Student: The target is the molybdopterin synthase subunit MoaD from an unclassified Alteromonas: MNVTVKTFAQLREITQEGCFTLTLPDNATNMGDVISLLKSRSNNWAQALGASNSEKVDMGSNSNVLMARNQQLCDTKTLIQAGDELAFFPPVTGG

The starting minibinder is: SEPELSDEELEAIVREILAREGGYAAFLQLFKTLRSREQRRRLLRAYFRRLREKNPDFKGFDEDDVDFYSPLIEQEVAQ

In silico complex, binder last:
């Protein structure tokens, strides 16, 4: 199934991908599955979504990432459907 | 009717808010008091511009993000 993924603010700069279509395997059901697929999509995505690889701590980056499904805040357990628009973005408290 | 602030007035207010500790909290209080969606978007644009002026190497929270973030902040202050 296909969903649209969008990134905003610093996440757009880190991932280098602001808007694209992601094809999910047929057994994907929730946002956590999407996050796992995105973390393996590139090193930039692994960094953006809080890579916890032991290498390094990543640099003072925005460690909080918010997510929304169809413009409503959601979490990793949120179920997803074909055609959804999924957004990843930092909170505005960064300064 | 609510008085409309000019862009210069909004930027001056944002500069004062961000000069204080807890500047985001003060920004949210002002955002909550505005009734017009347009004035809320103008305030958020001024806030993002001020964040970038304080840190010239910062490359996020630009004009293209205003339309995405404004409705989310509206939901936050409505709670």
């Amino acid at each position: 199934m296909n969903v649209t993924v969008k990134t905003f603010a610093q996440l757009r700069e880190i991932t280098q991908e602001g808007c694209f279509t992601l094809t999910l395997p047929d057994n994907a059901t929730n946002m956590g599955d999407v996050i796992s697929l995105l973390k393996s999509r590139s090193n930039n995505w692994a960094q953006a979504l809080g890579a916890s690889n032991s290498e390094k701590v990543d640099m003072g980056s925005n460690s909080n990432v918010l997510m929304a499904r169809n413009q409503q805040l959601c979490d990793t357990k949120t179920l997803i459907q074909a055609g959804d628009e999924l957004a990843f973005f930092p909170p505005v408290t960064g300064g | 009717s609510e008085p409309e602030l000019s862009d210069e007035e909004l930027e001056a207010i944002v500069r004062e808010i961000l000069a204080r500790e807890g500047g985001y909290a003060a920004f949210l209080q002002l955002f909550k008091t505005l009734r017009s969606r347009e004035q809320r978007r103008r305030l958020l644009r001024a806030y993002f511009r001020r964040l970038r002026e304080k840190n010239p190497d910062f490359k996020g929270f630009d004009e293209d993000d205003v339309d995405f973030y404004s409705p989310l902040i509206e939901q936050e202050v409505a709670q």

All structures and binding changes here are computed predictions, with no measurement to confirm them.

The first candidate changes the binder's D to A at position 57, in a loop, and P to V at position 71, in helix 4. Neither original residue touches the target steadily. What happens?

Tutor: It is predicted to bind more tightly and becomes the current lead. A57 lies against target Q10 and P90, with a backbone-to-backbone hydrogen bond to Q10, while V71 meets target Q71. The pose shifts, moving binder F58 onto target A9, P90 and P91. Neither substitution can take the credit alone.

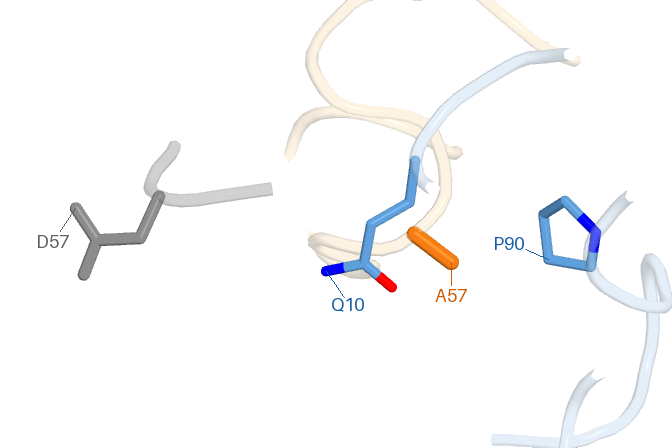
D to A at position 57 near target Q10 and P90, with the old binder overlaid on the new pose, the old side chain gray, the new one orange and target residues blue. Here and below, any dashes link polar atoms that lie close in one sampled model; only those that persist from model to model count as bonds in the text.

Student: Binder F68, in helix 4, rests on target F8, A87 and F89. What about F to V at position 68?

Tutor: That is predicted to be strongly deleterious. Of those partners, valine keeps only F8, probably because it is too short to span this hydrophobic patch.

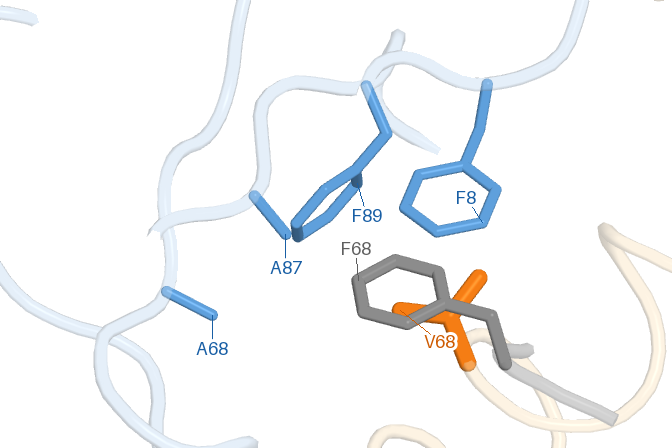
F to V at position 68, with target F8, A68, A87 and F89.

Student: And D to N at position 62? That loop aspartate forms a salt bridge with target R12.

Tutor: The candidate is predicted to bind more tightly and takes over as the current lead. N62 only grazes R12, so no new contact explains the gain. The aspartate sat near target E13 in the starting design, so removing its charge may ease repulsion.

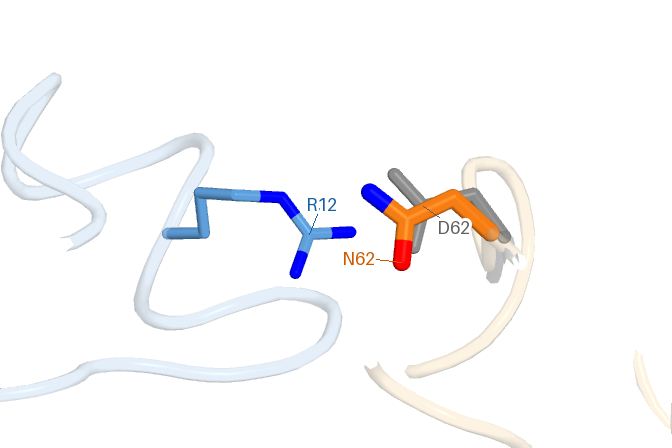
D to N at position 62, with target R12.

Student: In the same loop, K59 has no steady partner in the current lead. How does K to R at position 59 fare?

Tutor: It is predicted to be neutral, so lysine stays. Arginine keeps the positive charge but merely brushes target E13, apparently adding little.

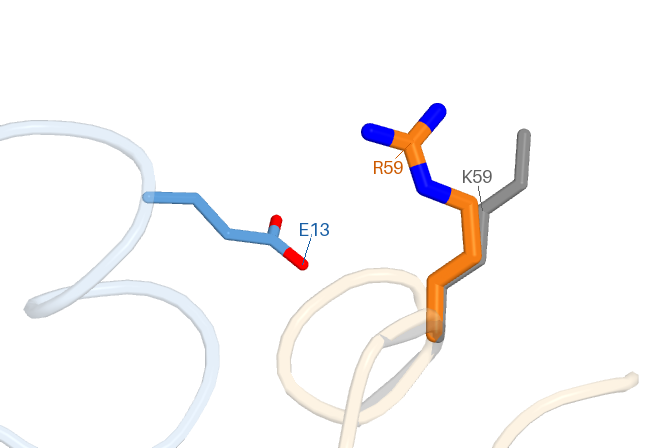
K to R at position 59, with target E13.

Student: Next come P to T at position 56 and Q to L at position 75. The loop proline grazes target Q10, and the helix 4 glutamine hydrogen-bonds to the backbone of target Q71.

Tutor: Together they are predicted to be deleterious, and both are dropped. T56 still grazes Q10, while L75 only skims target Q71 and Q72. Leucine's side chain cannot hydrogen-bond, a plausible cost, though the two effects are not separated.

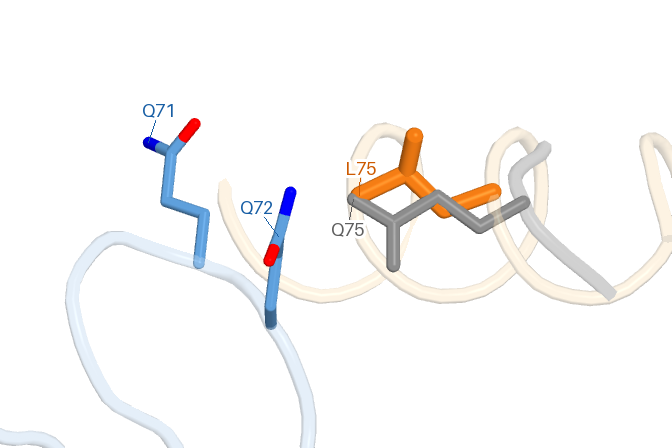
Q to L at position 75, with target Q71 and Q72.

Student: Binder F58 nestles against target A9, P90, P91 and V92. What does F to Y at position 58 do?

Tutor: This candidate is predicted to bind more weakly. Tyrosine gains a hydrogen bond to the P91 backbone but loses the close packing. Accommodating the hydroxyl may pull the ring off its nonpolar seat.

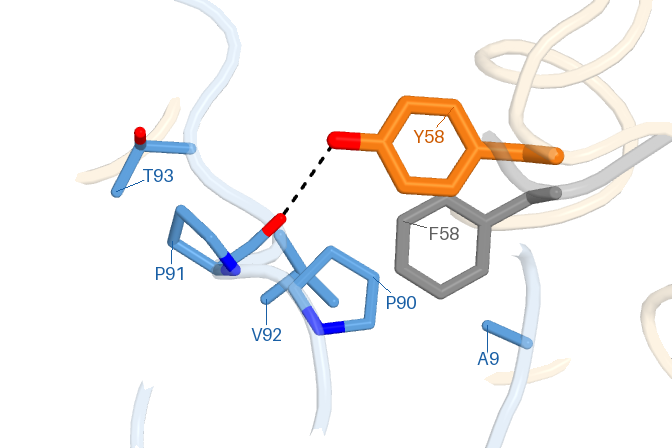
F to Y at position 58, with target A9, P90, P91, V92 and T93.

Student: What about L to Y at position 51 with V to T at position 71? L51, in helix 3, lightly touches target V92 and T93, and V71 leans on target Q71.

Tutor: The pair is predicted to be deleterious. Y51 contacts target Q10 and V92 and hydrogen-bonds to Q10, but binder A57 loses its hold on Q10, and T71 hardly reaches Q71. Tyrosine may displace the loop, or polar threonine may pack less well.

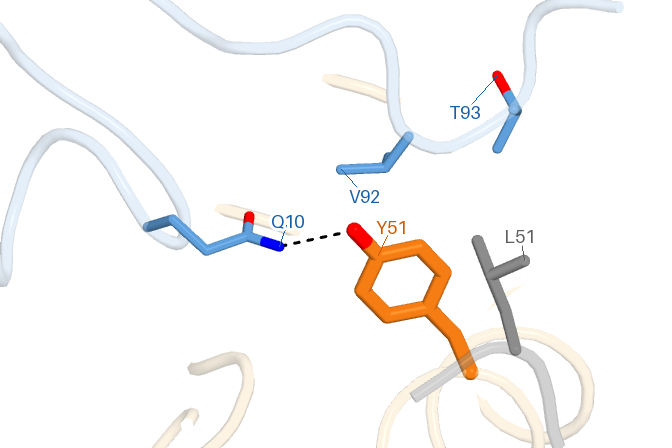
L to Y at position 51, with target Q10, V92 and T93.

Student: D65, in helix 4, touches target F8 and A9, hydrogen-bonds to the A9 backbone and forms a salt bridge with R12. Suppose we take D to S at position 65?

Tutor: It is predicted to bind far more weakly, and no reliable bound arrangement emerges. Serine is shorter and uncharged, so it presumably cannot engage both the backbone and the arginine.

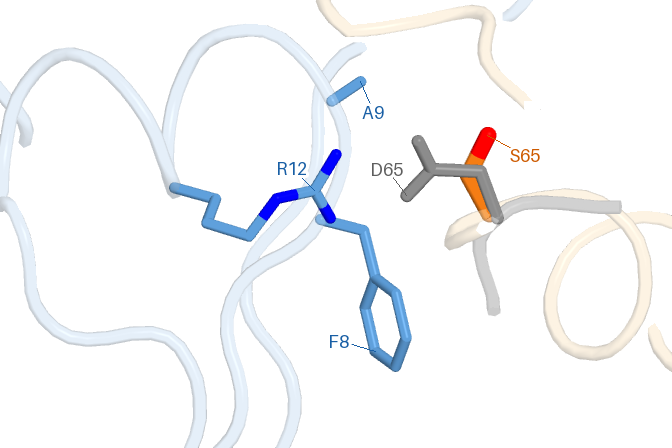
D to S at position 65, overlaid on the earlier pose, with target F8, A9 and R12.

Student: Y69, on the same helix, contacts target F89 and V92 and hydrogen-bonds to the P90 backbone. How about Y to L at position 69?

Tutor: The substitution is predicted to be strongly deleterious. Leucine retains V92 but loses F89 and the hydrogen bond, suggesting that greasiness cannot replace a ring with a hydroxyl tip.

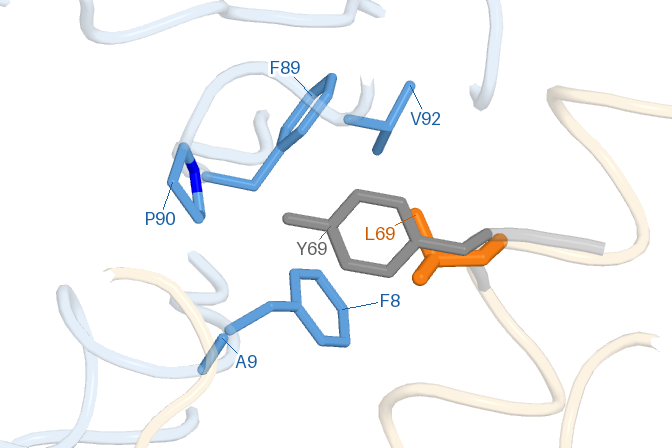
Y to L at position 69, with target F8, A9, F89, P90 and V92.

Student: And F to M at position 58, where the ring covers target A9, P90, P91 and V92?

Tutor: That candidate is predicted to bind more weakly. Methionine holds P90 and V92 but gives up A9 and P91. A flexible chain probably covers this surface less fully than a flat ring.

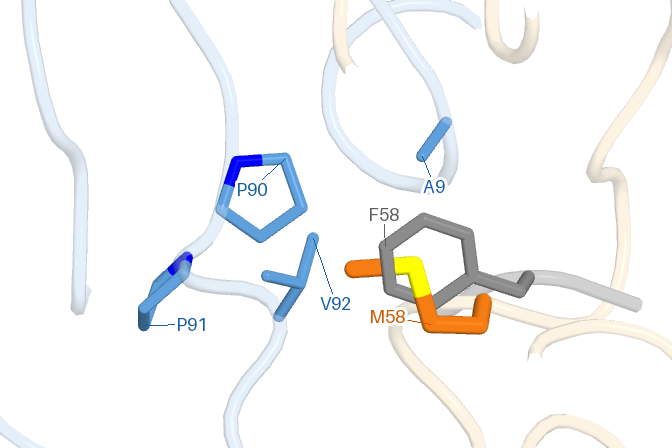
F to M at position 58, with target A9, P90, P91 and V92.

Student: Binder V66, in helix 4, has no steady target contact. What comes of V to F at position 66?

Tutor: It is predicted to be beneficial, giving a new current lead. F66 has no steady target contact either, so the interface offers no explanation. It might help the binder hold its shape.

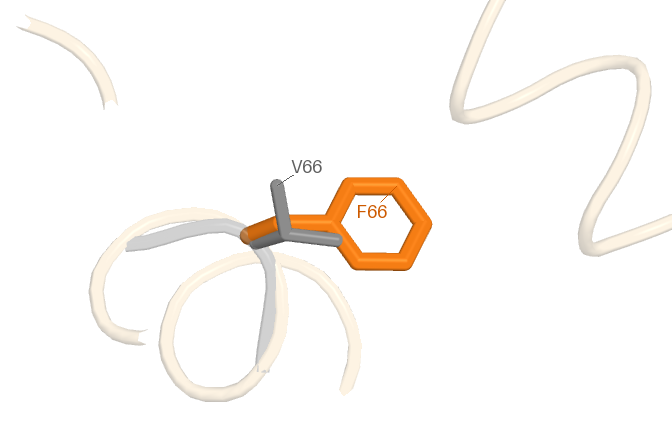
V to F at position 66, with no target residue close enough to draw.

Student: Then there is D to L at position 64, where helix 4 just brushes target F8.

Tutor: The change is predicted to be neutral and is not kept. Leucine also just brushes F8, so this position seems too peripheral for its chemistry to matter much.

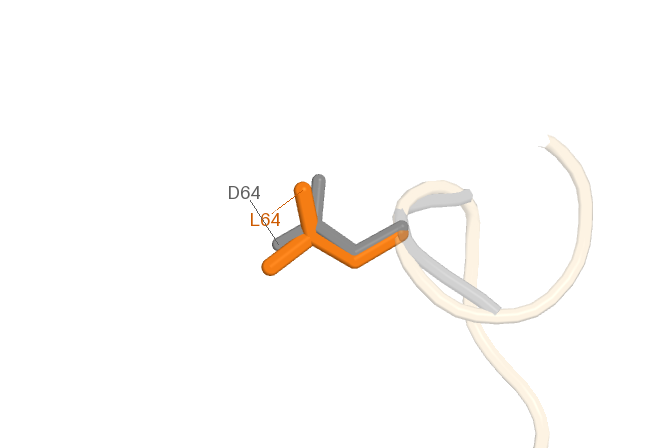
D to L at position 64, with no target residue close enough to draw.

Student: A57 sits against target Q10 and P90, its backbone bonded to that of Q10. What about A to Y at position 57?

Tutor: The candidate is predicted to bind more weakly. The same contacts persist, so they do not explain the loss. Perhaps the bulk strains the loop.

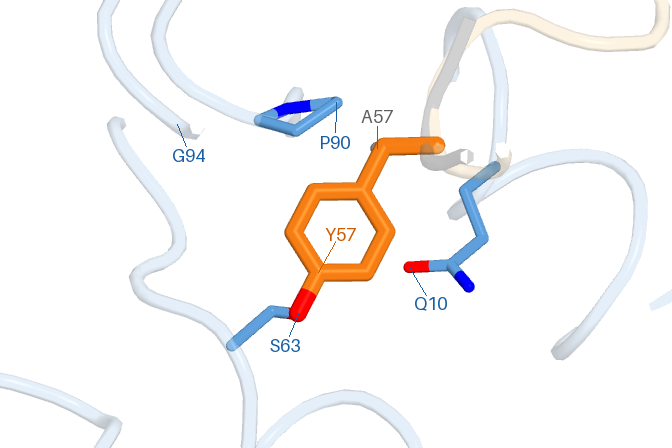
A to Y at position 57, with target Q10, S63, P90 and G94.

Student: How does F to V at position 58 fare, replacing the ring on target A9, P90, P91 and V92?

Tutor: It is predicted to bind much more weakly. Valine reaches only V92, and binder Y24 and F48 lose their packing on that residue. The large ring may help position the surrounding interface.

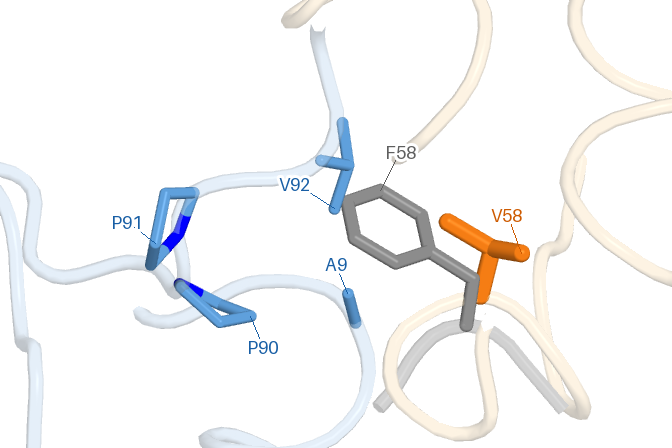
F to V at position 58, with target A9, P90, P91 and V92.

Student: And A to L at position 57, again at the alanine touching target Q10 and P90?

Tutor: This is predicted to be deleterious. As with tyrosine, the packing and backbone hydrogen bond remain. Extra size seems to bring strain without new partners.

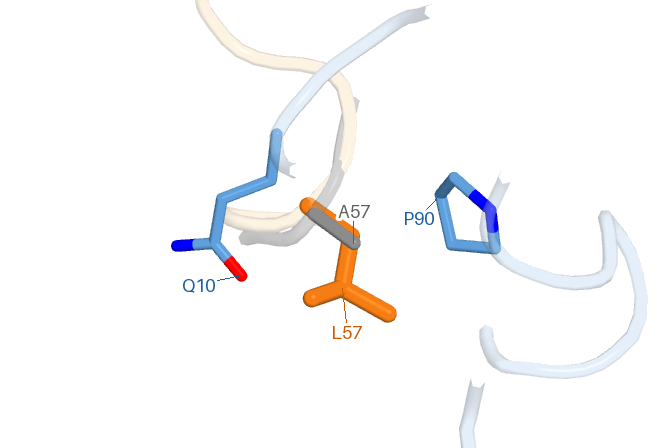
A to L at position 57, with target Q10 and P90.

Student: What about F to Y at position 68, on target F8, A87 and F89?

Tutor: It is predicted to be neutral, so phenylalanine stays. Tyrosine keeps those partners and adds target Q71. The ring appears to be what matters here, with room for a hydroxyl.

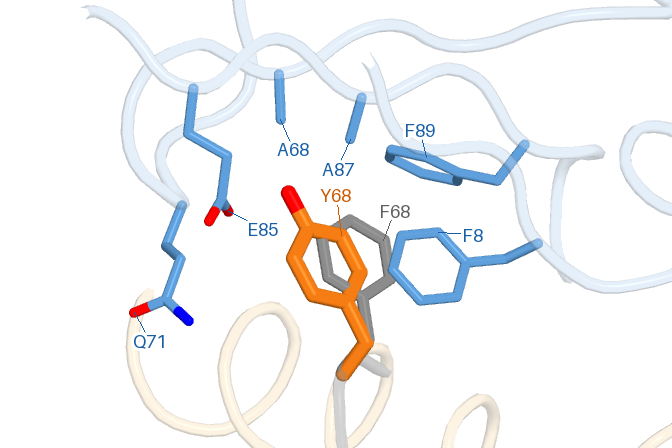
F to Y at position 68, with target F8, A68, Q71, E85, A87 and F89.

Student: Consider D to L at position 65, where aspartate touches target F8 and links the A9 backbone with R12.

Tutor: That is predicted to be severely deleterious, again with no trustworthy pose. Leucine is similar in shape but offers neither charge nor a side-chain hydrogen bond. Together with serine, it points to a need for the carboxylate.

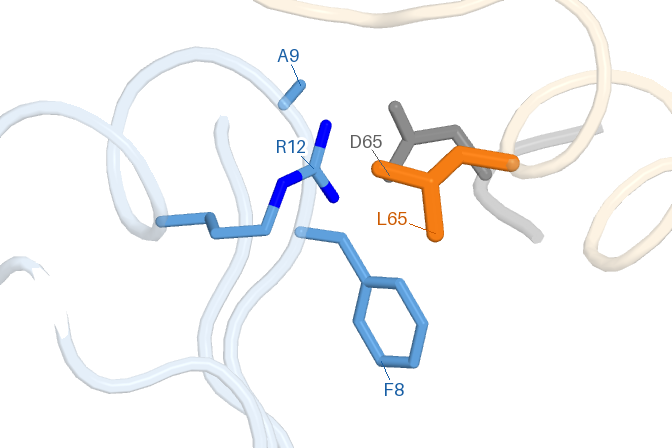
D to L at position 65, overlaid on the earlier pose, with target F8, A9 and R12.

Student: And Y to H at position 69, where tyrosine meets target F89, V92 and the P90 backbone?

Tutor: The candidate is predicted to bind more weakly, though the loss is smaller than with leucine. Histidine keeps F89 and V92 but misses the hydrogen bond, suggesting that both ring and hydroxyl contribute.

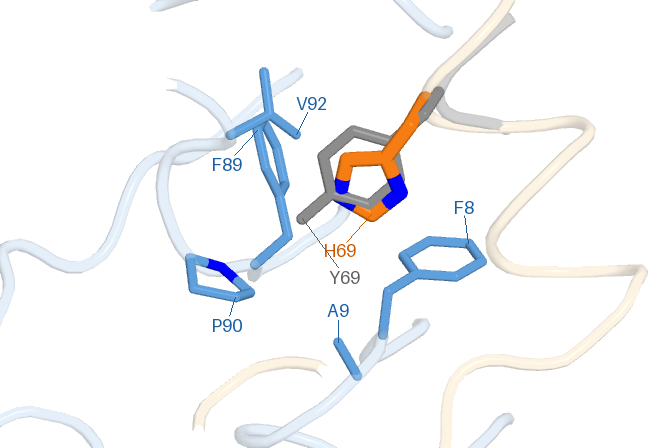
Y to H at position 69, with target F8, A9, F89, P90 and V92.

Student: Which design is best overall?

Tutor: The current lead, carrying A57, N62, F66 and V71, is predicted to bind far more tightly than the start, with a confidently modelled interface. Its sequence is: SEPELSDEELEAIVREILAREGGYAAFLQLFKTLRSREQRRRLLRAYFRRLREKNPAFKGFNEDDFDFYSVLIEQEVAQ

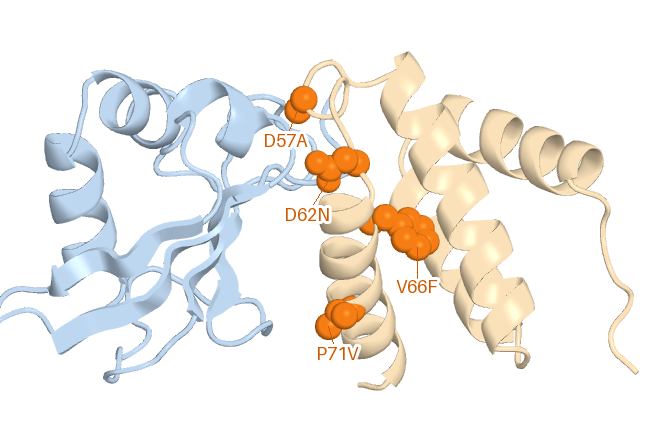
The final complex, with the target pale blue, the binder pale orange and side chains that differ from the start as orange spheres.

Student: So what does this target want from a binder?

Tutor: The predictions favor aromatic rings on its nonpolar surface: phenylalanine at binder position 58 against target A9 and P90 to V92, phenylalanine or tyrosine at 68 over target F8, A87 and F89, and tyrosine at 69 reaching the target's P90 backbone. They also favor aspartate at 65, joining the target's A9 backbone and R12.

Around that core, they prefer small alanine at 57, asparagine over aspartate at 62 and phenylalanine at 66. Valine at 71 and glutamine at 75 look worth keeping, though neither was changed alone. Avoid shrinking the rings, adding a hydroxyl at 58, enlarging 57 or removing the carboxylate at 65.